The target is a DUF5675 domain-containing protein.

Target sequence: MSKIILKTIKQPDCTLGVMTIEGSDFRCFTLELPDKGNASNVSCIPAGTYEYFKRVSNVNGNVIELRNVVGRKYVQVHTGNFTSDILGCILVGKTIADINSDGIPDVTSSGNTMKALLPILDDEGTITIERI

Starting antibody Fv, with VH and VL each numbered sequentially: VH: QVQLQESGPGLVKPSQTLSLTCSFSGFSDDDQAYFIGWIRQPSGKGLEWLAHINLLDDKSYNPSLKSRLTISKDTSKNQVSLKITSVTAADTAVYFCAHTPGGQSGYPYWGQGTLVTVSS VL: DIQMTQSTSSLSASVGDRVTITCRASQSVYDNLNWYQQKPGKAVKLLIYYVDDLQSGVPSRFSGSGSGTDYTLTISSLQQEDFATYFCQQDVSPPYTFGQGTKLEIK

Predicted starting complex, target first:
């Protein structure tokens, strides 16, 4: 089963990371909300290892969804560019830049990044999230 | 089923404030980071983006109109409102509200539009 | 503001033709490029988001391509129901501007 490694660093207004997959050369950047103690709608989720499964979201299309995130539902890795696109999900992209000039880091090319990521992954697996 | 419906005054006199309401329903349980936006279209013309707002009250406005626009939400009523002050004939258009689910995917859901005419 | 330019305002084609509509941004839009269809008297319909992702329920004859500043909508085999105006839109930076539209007329 696929093993995703997500290594992140704290920023004032977001959480930035690099995602890799064990046994693959795949790499991408990630964007999440800042760490606010797992508070719903405003925080990234806690560090740890989560099971994931692939699903089709009516709103986000083909995604992976994390199981058993304490106090949270529908935590997904999906497309999007800005922290305003999420309430605790993980966005993927090719680069990190401030593309809307609001002073908060963004990810680019999120759609193409998801298209490259999903075929590499098994339908179920794990994601290990490390916060620095 | 996601549905959006605009309501507005139909006719507004110049210099008055135009008020629009978008009522929405049918959002998926996993659509927590949605945006509601406003777009207008003068007769026979293109689309002009006006503003949008999300669940966390994060707002953006078209800078060319920003001094006249106010977007707000009433979560308890599932409504988003847009106000345009000091209207002129140039504000005559069909006004659409539109919804983007969490994640950035354009506007997959639109209302039918409501015509507003600015006439003395 | 990012300007979106559709250099062709009107285009005529026959059923079965391959049709290409172009869109140019005044600066890179980082693949945040969407395409919409609007038929006369109807609401706007999203066709394609993120350059080349087909919205649910949109026929596979529609496709998108491009990067940076130059983007293309293609209809591989034009159908009678494809008579409409087509708009591109960027959603990287507010205001999330639309192109002027390209009206597709069926011969």
């Amino acid at each position: 089963m696929s093993k995703i490694i997500l290594k992140t660093i704290k920023q004032p207004d977001c959480t930035l990371g690099v995602m890799t997959i064990e046994g693959s050369d795949f790499r991408c950047f990630t964007l999440e909300l800042p760490d606010k103690g797992n508070a719903s709608n405003v925080s990234c989720i806690p560090a740890g290892t989560y099971e994931y499964f692939k699903r089709v979201s009516n709103v986000n299309g083909n995604v992976i969804e994390l199981r058993n995130v304490v106090g949270r539902k529908y935590v997904q890795v999906h497309t999007g560019n800005f922290t305003s696109d999420i309430l605790g999900c993980i966005l993927v992209g090719k680069t990190i830049a401030d593309i809307n000039s609001d002073g908060i880091p963004d990810v680019t090319s999120s759609g193409n990044t998801m298209k490259a990521l999903l075929p590499i992954l098994d339908d179920e697996g794990t994601i290990t999230i490390e916060r620095i | 089923q996601v549905q959006l419906q605009e309501s507005g005054p139909g006719l507004v006199k110049p210099s008055q404030t135009l008020s629009l309401t978008c009522s929405f329903s049918g959002f998926s349980d996993d659509d927590q980071a949605y945006f509601i936006g406003w777009i207008r279209q003068p007769s026979g013309k293109g689309l002009e983006w006006l503003a949008h707002i999300n669940l966390l009250d994060d707002k953006s406005y078209n800078p060319s109109l920003k001094s006249r626009l106010t977007i707000s939400k009433d979560t308890s009523k599932n409504q988003v409102s847009l106000k345009i002050t000091s209207v002129t004939a140039a504000d005559t258009a069909v006004y659409f509200c539109a919804h983007t689910p969490g994640g950035q995917s354009g506007y997959p859901y639109w209302g039918q539009g409501t015509l507003v005419t600015v006439s003395s | 503001d990012i300007q979106m330019t559709q250099s062709t305002s009107s285009l005529s084609a026959s059923v079965g033709d391959r049709v290409t509509i172009t869109c140019r941004a005044s600066q890179s839009v980082y693949d945040n490029l969407n395409w919409y269809q609007q038929k006369p008297g109807k609401a706007v319909k999203l066709l394609i988001y993120y350059v080349d992702d087909l919205q649910s329920g949109v026929p596979s004859r529609f496709s998108g391509s491009g990067s940076g500043t130059d983007y293309t909508l293609t209809i591989s085999s034009l159908q009678q129901e494809d008579f409409a105006t087509y708009f591109c839109q960027q959603d990287v930076s507010p205001p999330y501007t639309f192109g002027q539209g390209t009206k597709l007329e069926i011969k």

All structures and binding outcomes described here come from computation, and none has been measured.

The first trial makes VH Gly102→Leu. Next to the template, meaning the best design so far, this variant is predicted to bind far worse. Gly102 sits in CDR-H3, where it just brushes the target's Asn60, His78 and Asp85. The leucine variant cannot be placed on the target with confidence, so there are no reliable new contacts to compare. Glycine has no side chain and allows backbone angles that other residues resist, so leucine may crowd the site or distort the loop. The starting design remains the template.

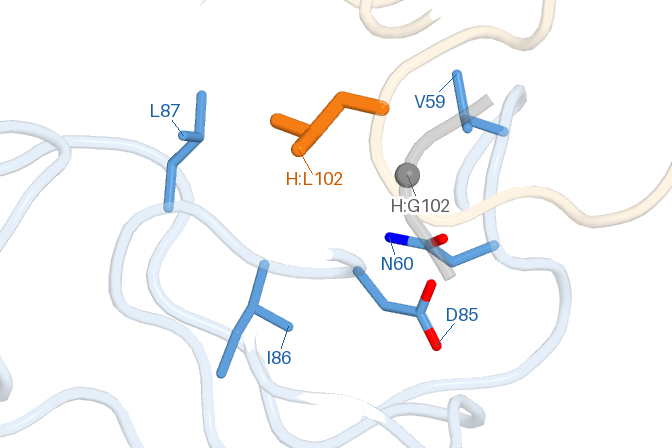
VH Gly102→Leu, with the old residue in gray, the new one in orange and the target's Val59, Asn60, Asp85, Ile86 and Leu87 in blue. Throughout, dashed lines are the polar contacts of just the one model drawn; some don't hold up in repeat predictions, and the text doesn't count them.

The second trial is VH Asp30→Glu, in CDR-H1. Against the target, its computed performance is far better than the template's. Asp30 forms a salt bridge with the target's Arg55, hydrogen-bonds to its Ser57 and Gln76, and rests against its Tyr74. Glutamate keeps all but the Gln76 bond and also reaches target Val59, though it comes close to the like charge of target Glu65. Elsewhere, the VH Gly103 backbone switches its hydrogen bond from target Asp85 to Asn60, and VH Gln32 leaves target Leu87. The extra methylene plausibly lets the acid meet Arg55 more comfortably while adding some packing. Glu30 is carried forward.

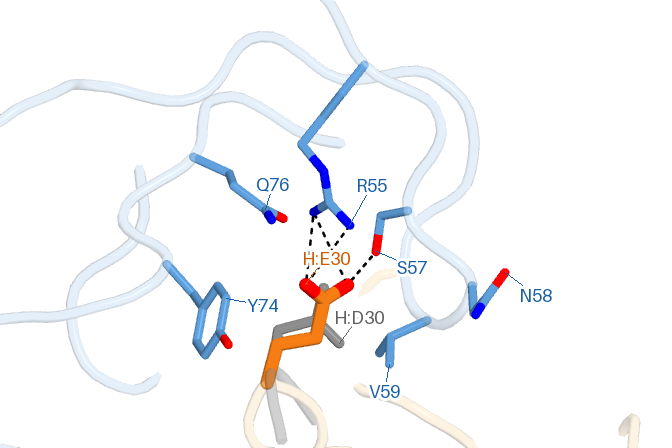
VH Asp30→Glu, with the target's Arg55, Ser57, Asn58, Val59, Tyr74 and Gln76.

The third trial assesses VH Thr100→Arg, and predicted binding is stronger than the template's. This CDR-H3 threonine has no lasting contact with the target, whereas the long, positive arginine reaches target Asp85 and forms a salt bridge. The new charge pair appears to outweigh the losses elsewhere: VH Pro101 and VL Tyr50 stop packing against target Val59 and Gly111, respectively, and VL Asp31 gives up its hydrogen bond to target Ser109. Arg100 joins the template.

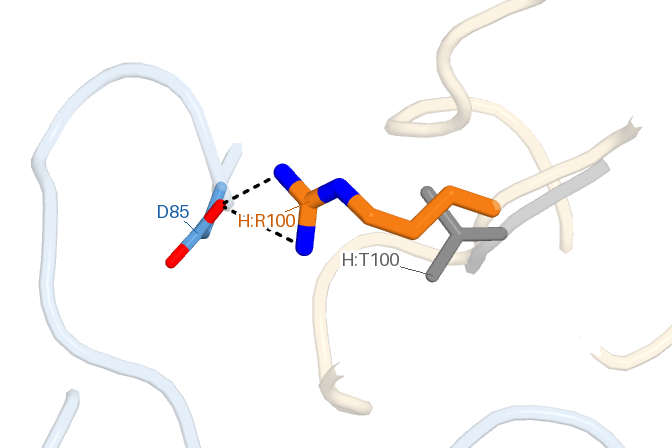
VH Thr100→Arg, with the target's Asp85.

The fourth trial makes VH Asp29→Leu. Compared with the template, the variant is expected to bind far worse. In the current template, this CDR-H1 aspartate lies against target Tyr74 and hydrogen-bonds to it. Leucine's side chain cannot make that bond and finds no stable partner. The neighbouring VH Glu30 also loses its salt bridge to target Arg55 and its hydrogen bond to target Ser57. Some packing returns at VH Pro101 and VL Tyr50, but evidently too little to compensate. A reasonable inference is that Asp29 helps hold Glu30 in place, and the aspartate stays.

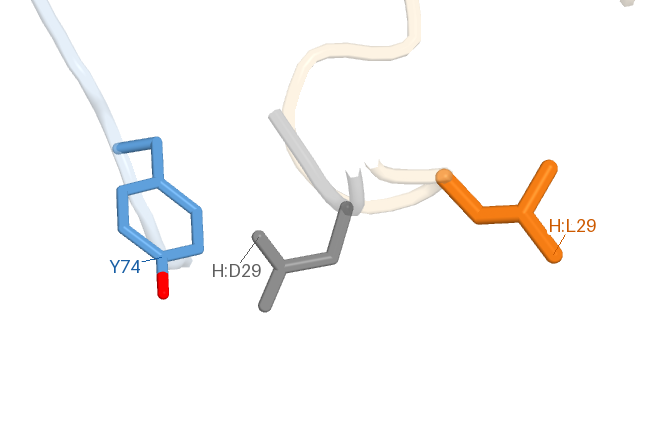
VH Asp29→Leu, with the target's Tyr74.

In the fifth trial, VH Gly102→Asn performs far worse than the template in the predictions. Glycine lies at the edge of contact with the target's Asn60, Thr79, Gly80 and Asp85. Asparagine only grazes the target's Val59, Asn60, His78 and Asp85, with no steady hydrogen bond for its amide. VH Gln32 regains target Leu87, but the VH Gly103 backbone loses its bond to target Asn60. Since a polar side chain fails here as a hydrophobic one does, space or backbone shape seems more likely to be the problem than polarity. Gly102 is retained.

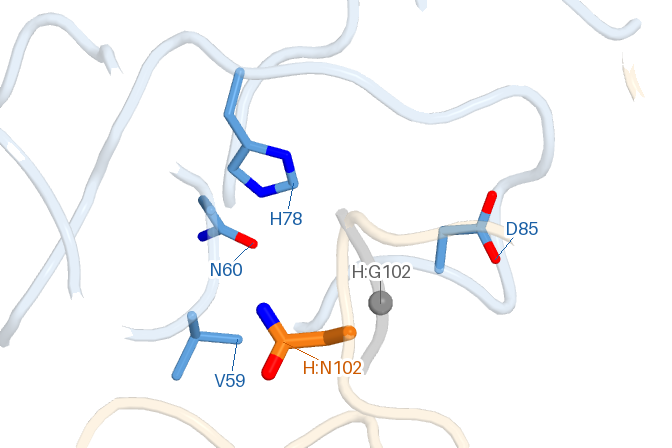
VH Gly102→Asn, with the target's Val59, Asn60, His78 and Asp85.

The sixth trial concerns VL Val51→Ala, whose modelled binding is on par with the template's. Neither residue at this CDR-L2 position engages the target consistently, so trimming the side chain removes no direct contact. The adjacent VL Asp52 loses its salt bridge to target Lys115 at no evident cost, perhaps because VL Asp53 pairs with the same lysine. The mutation is not adopted.

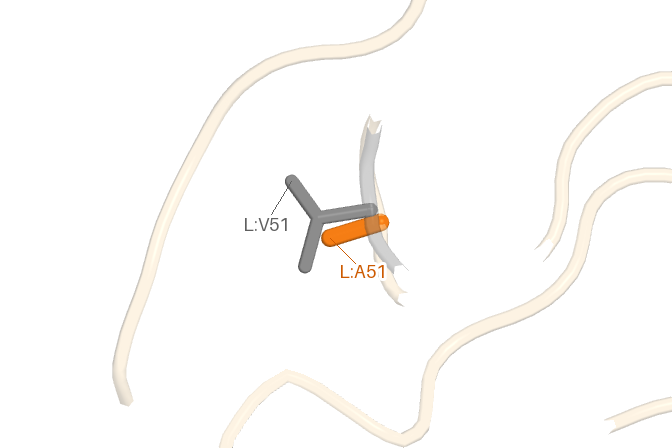
VL Val51→Ala, with no target residue near enough to be drawn.

The seventh trial makes VH Asn54→His, in CDR-H2. Next to the template, this variant is predicted to bind better. Asparagine only skims target Ser84, while histidine packs against it and hydrogen-bonds to its backbone. An imidazole ring offers both a flat surface and polar nitrogens, which probably suits this small polar partner. CDR-H1 adjusts too, and may contribute: VH Glu30 gains packing with target Ser57 and a bond to the backbone of target Asn58, and VH Gln32 settles against target Val59. In exchange, VH Asp29 and Asp31 lose their packing with target Tyr74 and Val59, respectively, and VH Gly103 loses its bond to target Asn60. His54 is carried forward.

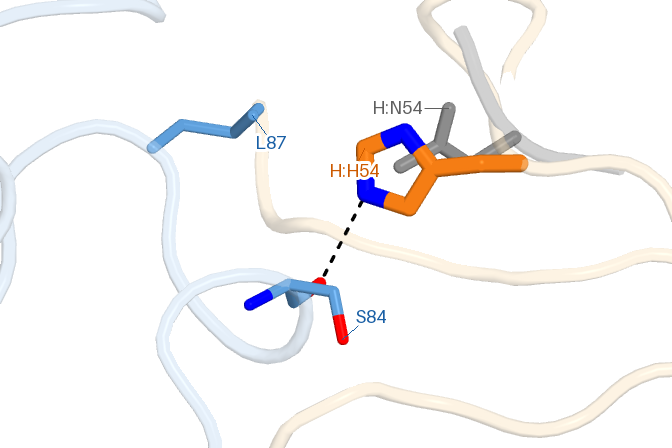
VH Asn54→His, with the target's Ser84 and Leu87.

The eighth trial is VH Pro101→Gly. Against the target, it is computed to perform worse than the template. Proline makes only glancing contact with target Val59, and glycine makes none that persists. The variant even recovers the VH Gly103 bond to target Asn60 and the VL Asp52 salt bridge to target Lys115, so the contacts do not explain the result. One possibility is that replacing a rigid residue with a very flexible one makes CDR-H3 costlier to order on binding. Pro101 stays.

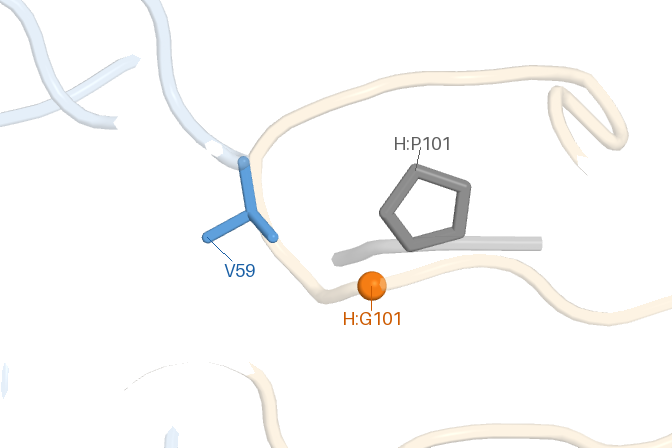
VH Pro101→Gly, with the target's Val59.

The ninth trial examines VL Tyr30→Leu, in CDR-L1, and expected binding is weaker than the template's. Both side chains lie against target Ile99, and no contact changes elsewhere, so the pattern of contacts gives no clear reason. The broad aromatic ring may simply cover the isoleucine better than the smaller, branched leucine can. The template keeps its tyrosine.

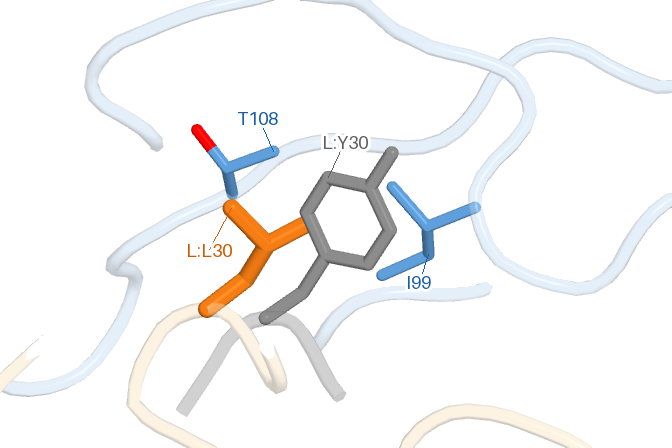
VL Tyr30→Leu, with the target's Ile99 and Thr108.

The tenth trial makes VH Asp31→Gly. This variant and the template are predicted to bind about equally well. By now this CDR-H1 aspartate has only marginal contact with target Leu87, and the same is true of glycine. VL Asp52 regains its salt bridge to target Lys115, and VH Glu30 is no longer close to target Glu65, without a clear net benefit. The acid at VH position 31 therefore seems dispensable, but the template is unchanged.

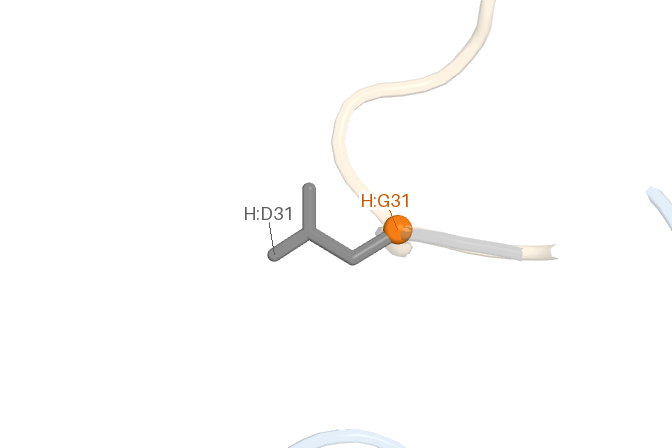
VH Asp31→Gly, with no target residue close enough to appear.

In the eleventh trial, VH Arg100→Lys performs on par with the template in the modelling. Lysine forms the salt bridge to target Asp85 just as arginine does. Together with the earlier gain over threonine, this suggests that the position needs a positive charge on a long side chain, and that either an amine or a guanidinium group can supply it. Arg100 remains.

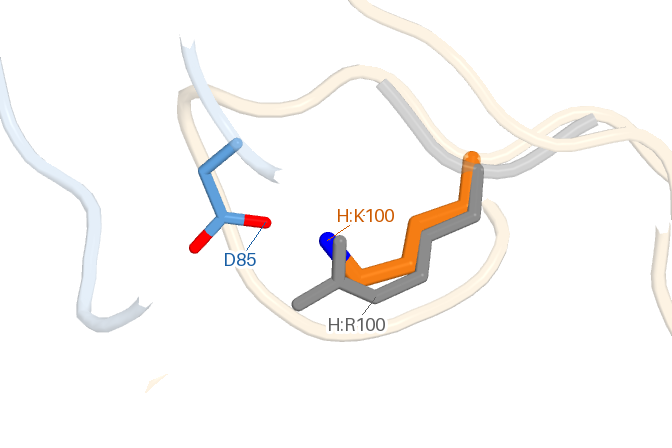
VH Arg100→Lys, with the target's Asp85.

The twelfth trial assesses VH Gly103→Ser, and computed binding is about as strong as the template's. This CDR-H3 glycine bonds to target Thr79 through its backbone. Serine preserves that bond, adds hydrogen bonds to target Asn60 and the backbone of target Val59, and packs against Asn60, while VH Glu30 loses its packing with target Ser57. Polar groups must shed water to bond to each other, which may be why the added contacts bring no clear gain. Gly103 is kept.

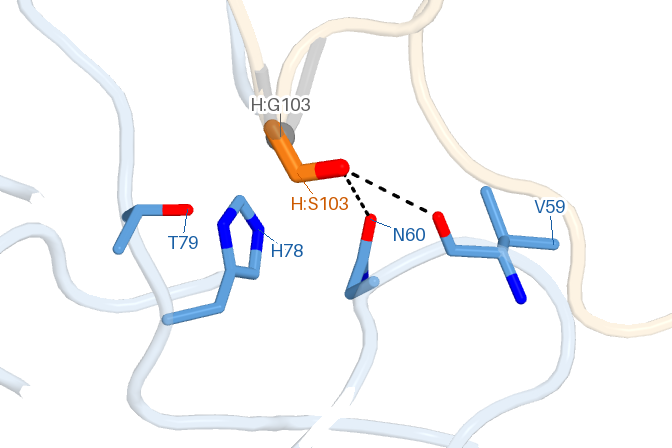
VH Gly103→Ser, with the target's Val59, Asn60, His78 and Thr79.

The thirteenth trial makes VH Pro101→Tyr. Set beside the template, the variant is expected to bind about equally well. Tyrosine turns proline's light touch on target Val59 into real packing. VH Glu30 and Gln104 also pick up contacts with that valine, and VH Ser28 bonds to target Asn58. However, VH Leu56 and VL Tyr50 lose their packing with target Leu87 and Asn81, respectively, so gains and losses may cancel. Proline's ring is apparently not essential, and the earlier glycine may suffer from having no side chain to fill space or restrain the loop. The template keeps Pro101.

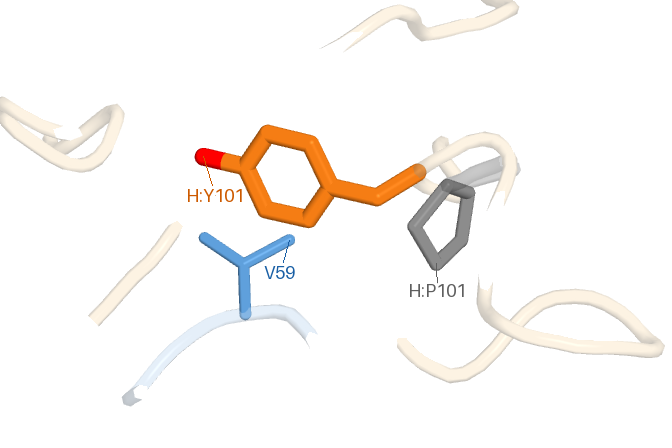
VH Pro101→Tyr, with the target's Val59.

The fourteenth trial is VH Gly102→Tyr. Against the target, its predicted performance is far worse than the template's. Glycine sits just within reach of the target's Thr79, Gly80 and Asp85, whereas tyrosine lies against target Leu87 and the antibody shifts on the target. Some contacts form, including a backbone bond between VH Gly103 and target Asp85, but VH Gln32 loses target Val59 and Asn60, and VH Glu30 no longer packs against target Ser57. The shift suggests that the ring cannot fit where glycine sits, in keeping with the leucine and asparagine results. The mutation is dropped.

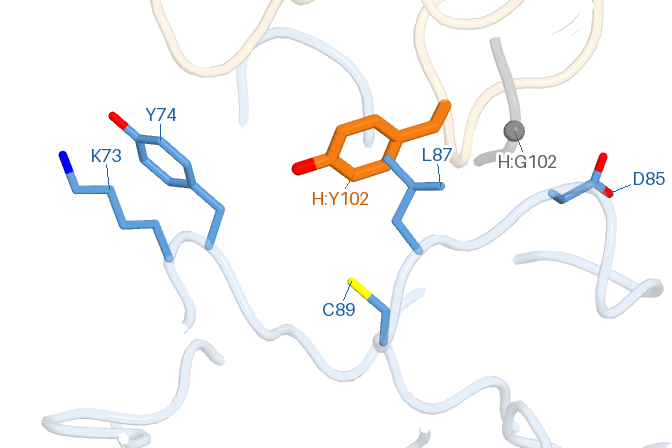
VH Gly102→Tyr, with the target's Lys73, Tyr74, Asp85, Leu87 and Cys89.

The best design overall is VH Asp30→Glu/Asn54→His/Thr100→Arg, with VL unchanged. It is predicted to bind far better than the starting design, and its interface is modelled with confidence.

Final sequence: VH: QVQLQESGPGLVKPSQTLSLTCSFSGFSDEDQAYFIGWIRQPSGKGLEWLAHIHLLDDKSYNPSLKSRLTISKDTSKNQVSLKITSVTAADTAVYFCAHRPGGQSGYPYWGQGTLVTVSS VL: DIQMTQSTSSLSASVGDRVTITCRASQSVYDNLNWYQQKPGKAVKLLIYYVDDLQSGVPSRFSGSGSGTDYTLTISSLQQEDFATYFCQQDVSPPYTFGQGTKLEIK

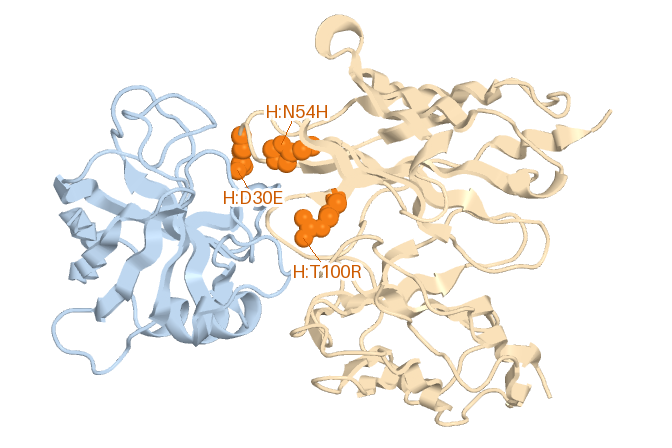
The whole final complex, with the target in pale blue, the antibody in pale orange and the side chains that differ from the start as orange spheres.

For this target, the predictions favor polar side chains with the reach and shape to meet their partners. At VH 30, that means glutamate over aspartate, facing the target's Arg55, Ser57 and Tyr74. At VH 100, it means arginine or lysine to pair with target Asp85, and at VH 54, histidine against target Ser84. On VL, tyrosine is preferred to leucine at position 30, beside target Ile99. Other modelled contacts surround these, although no trial tests them directly: VH Ala33, Leu55 and Leu56 gather around target Leu87, VL Asn32 and Tyr50 hydrogen-bond to target Asn81, and VL Asp53 pairs with target Lys115.

The predictions also favor keeping glycine at VH 102, where aliphatic, polar and aromatic replacements all carry a large penalty. They argue against leucine in place of VH Asp29 and glycine in place of VH Pro101, both of which may unsettle a binding loop. Glycine at VH 31, tyrosine at VH 101, serine at VH 103 and alanine at VL 51 are each tolerated, but none improves predicted binding, even where it adds contacts.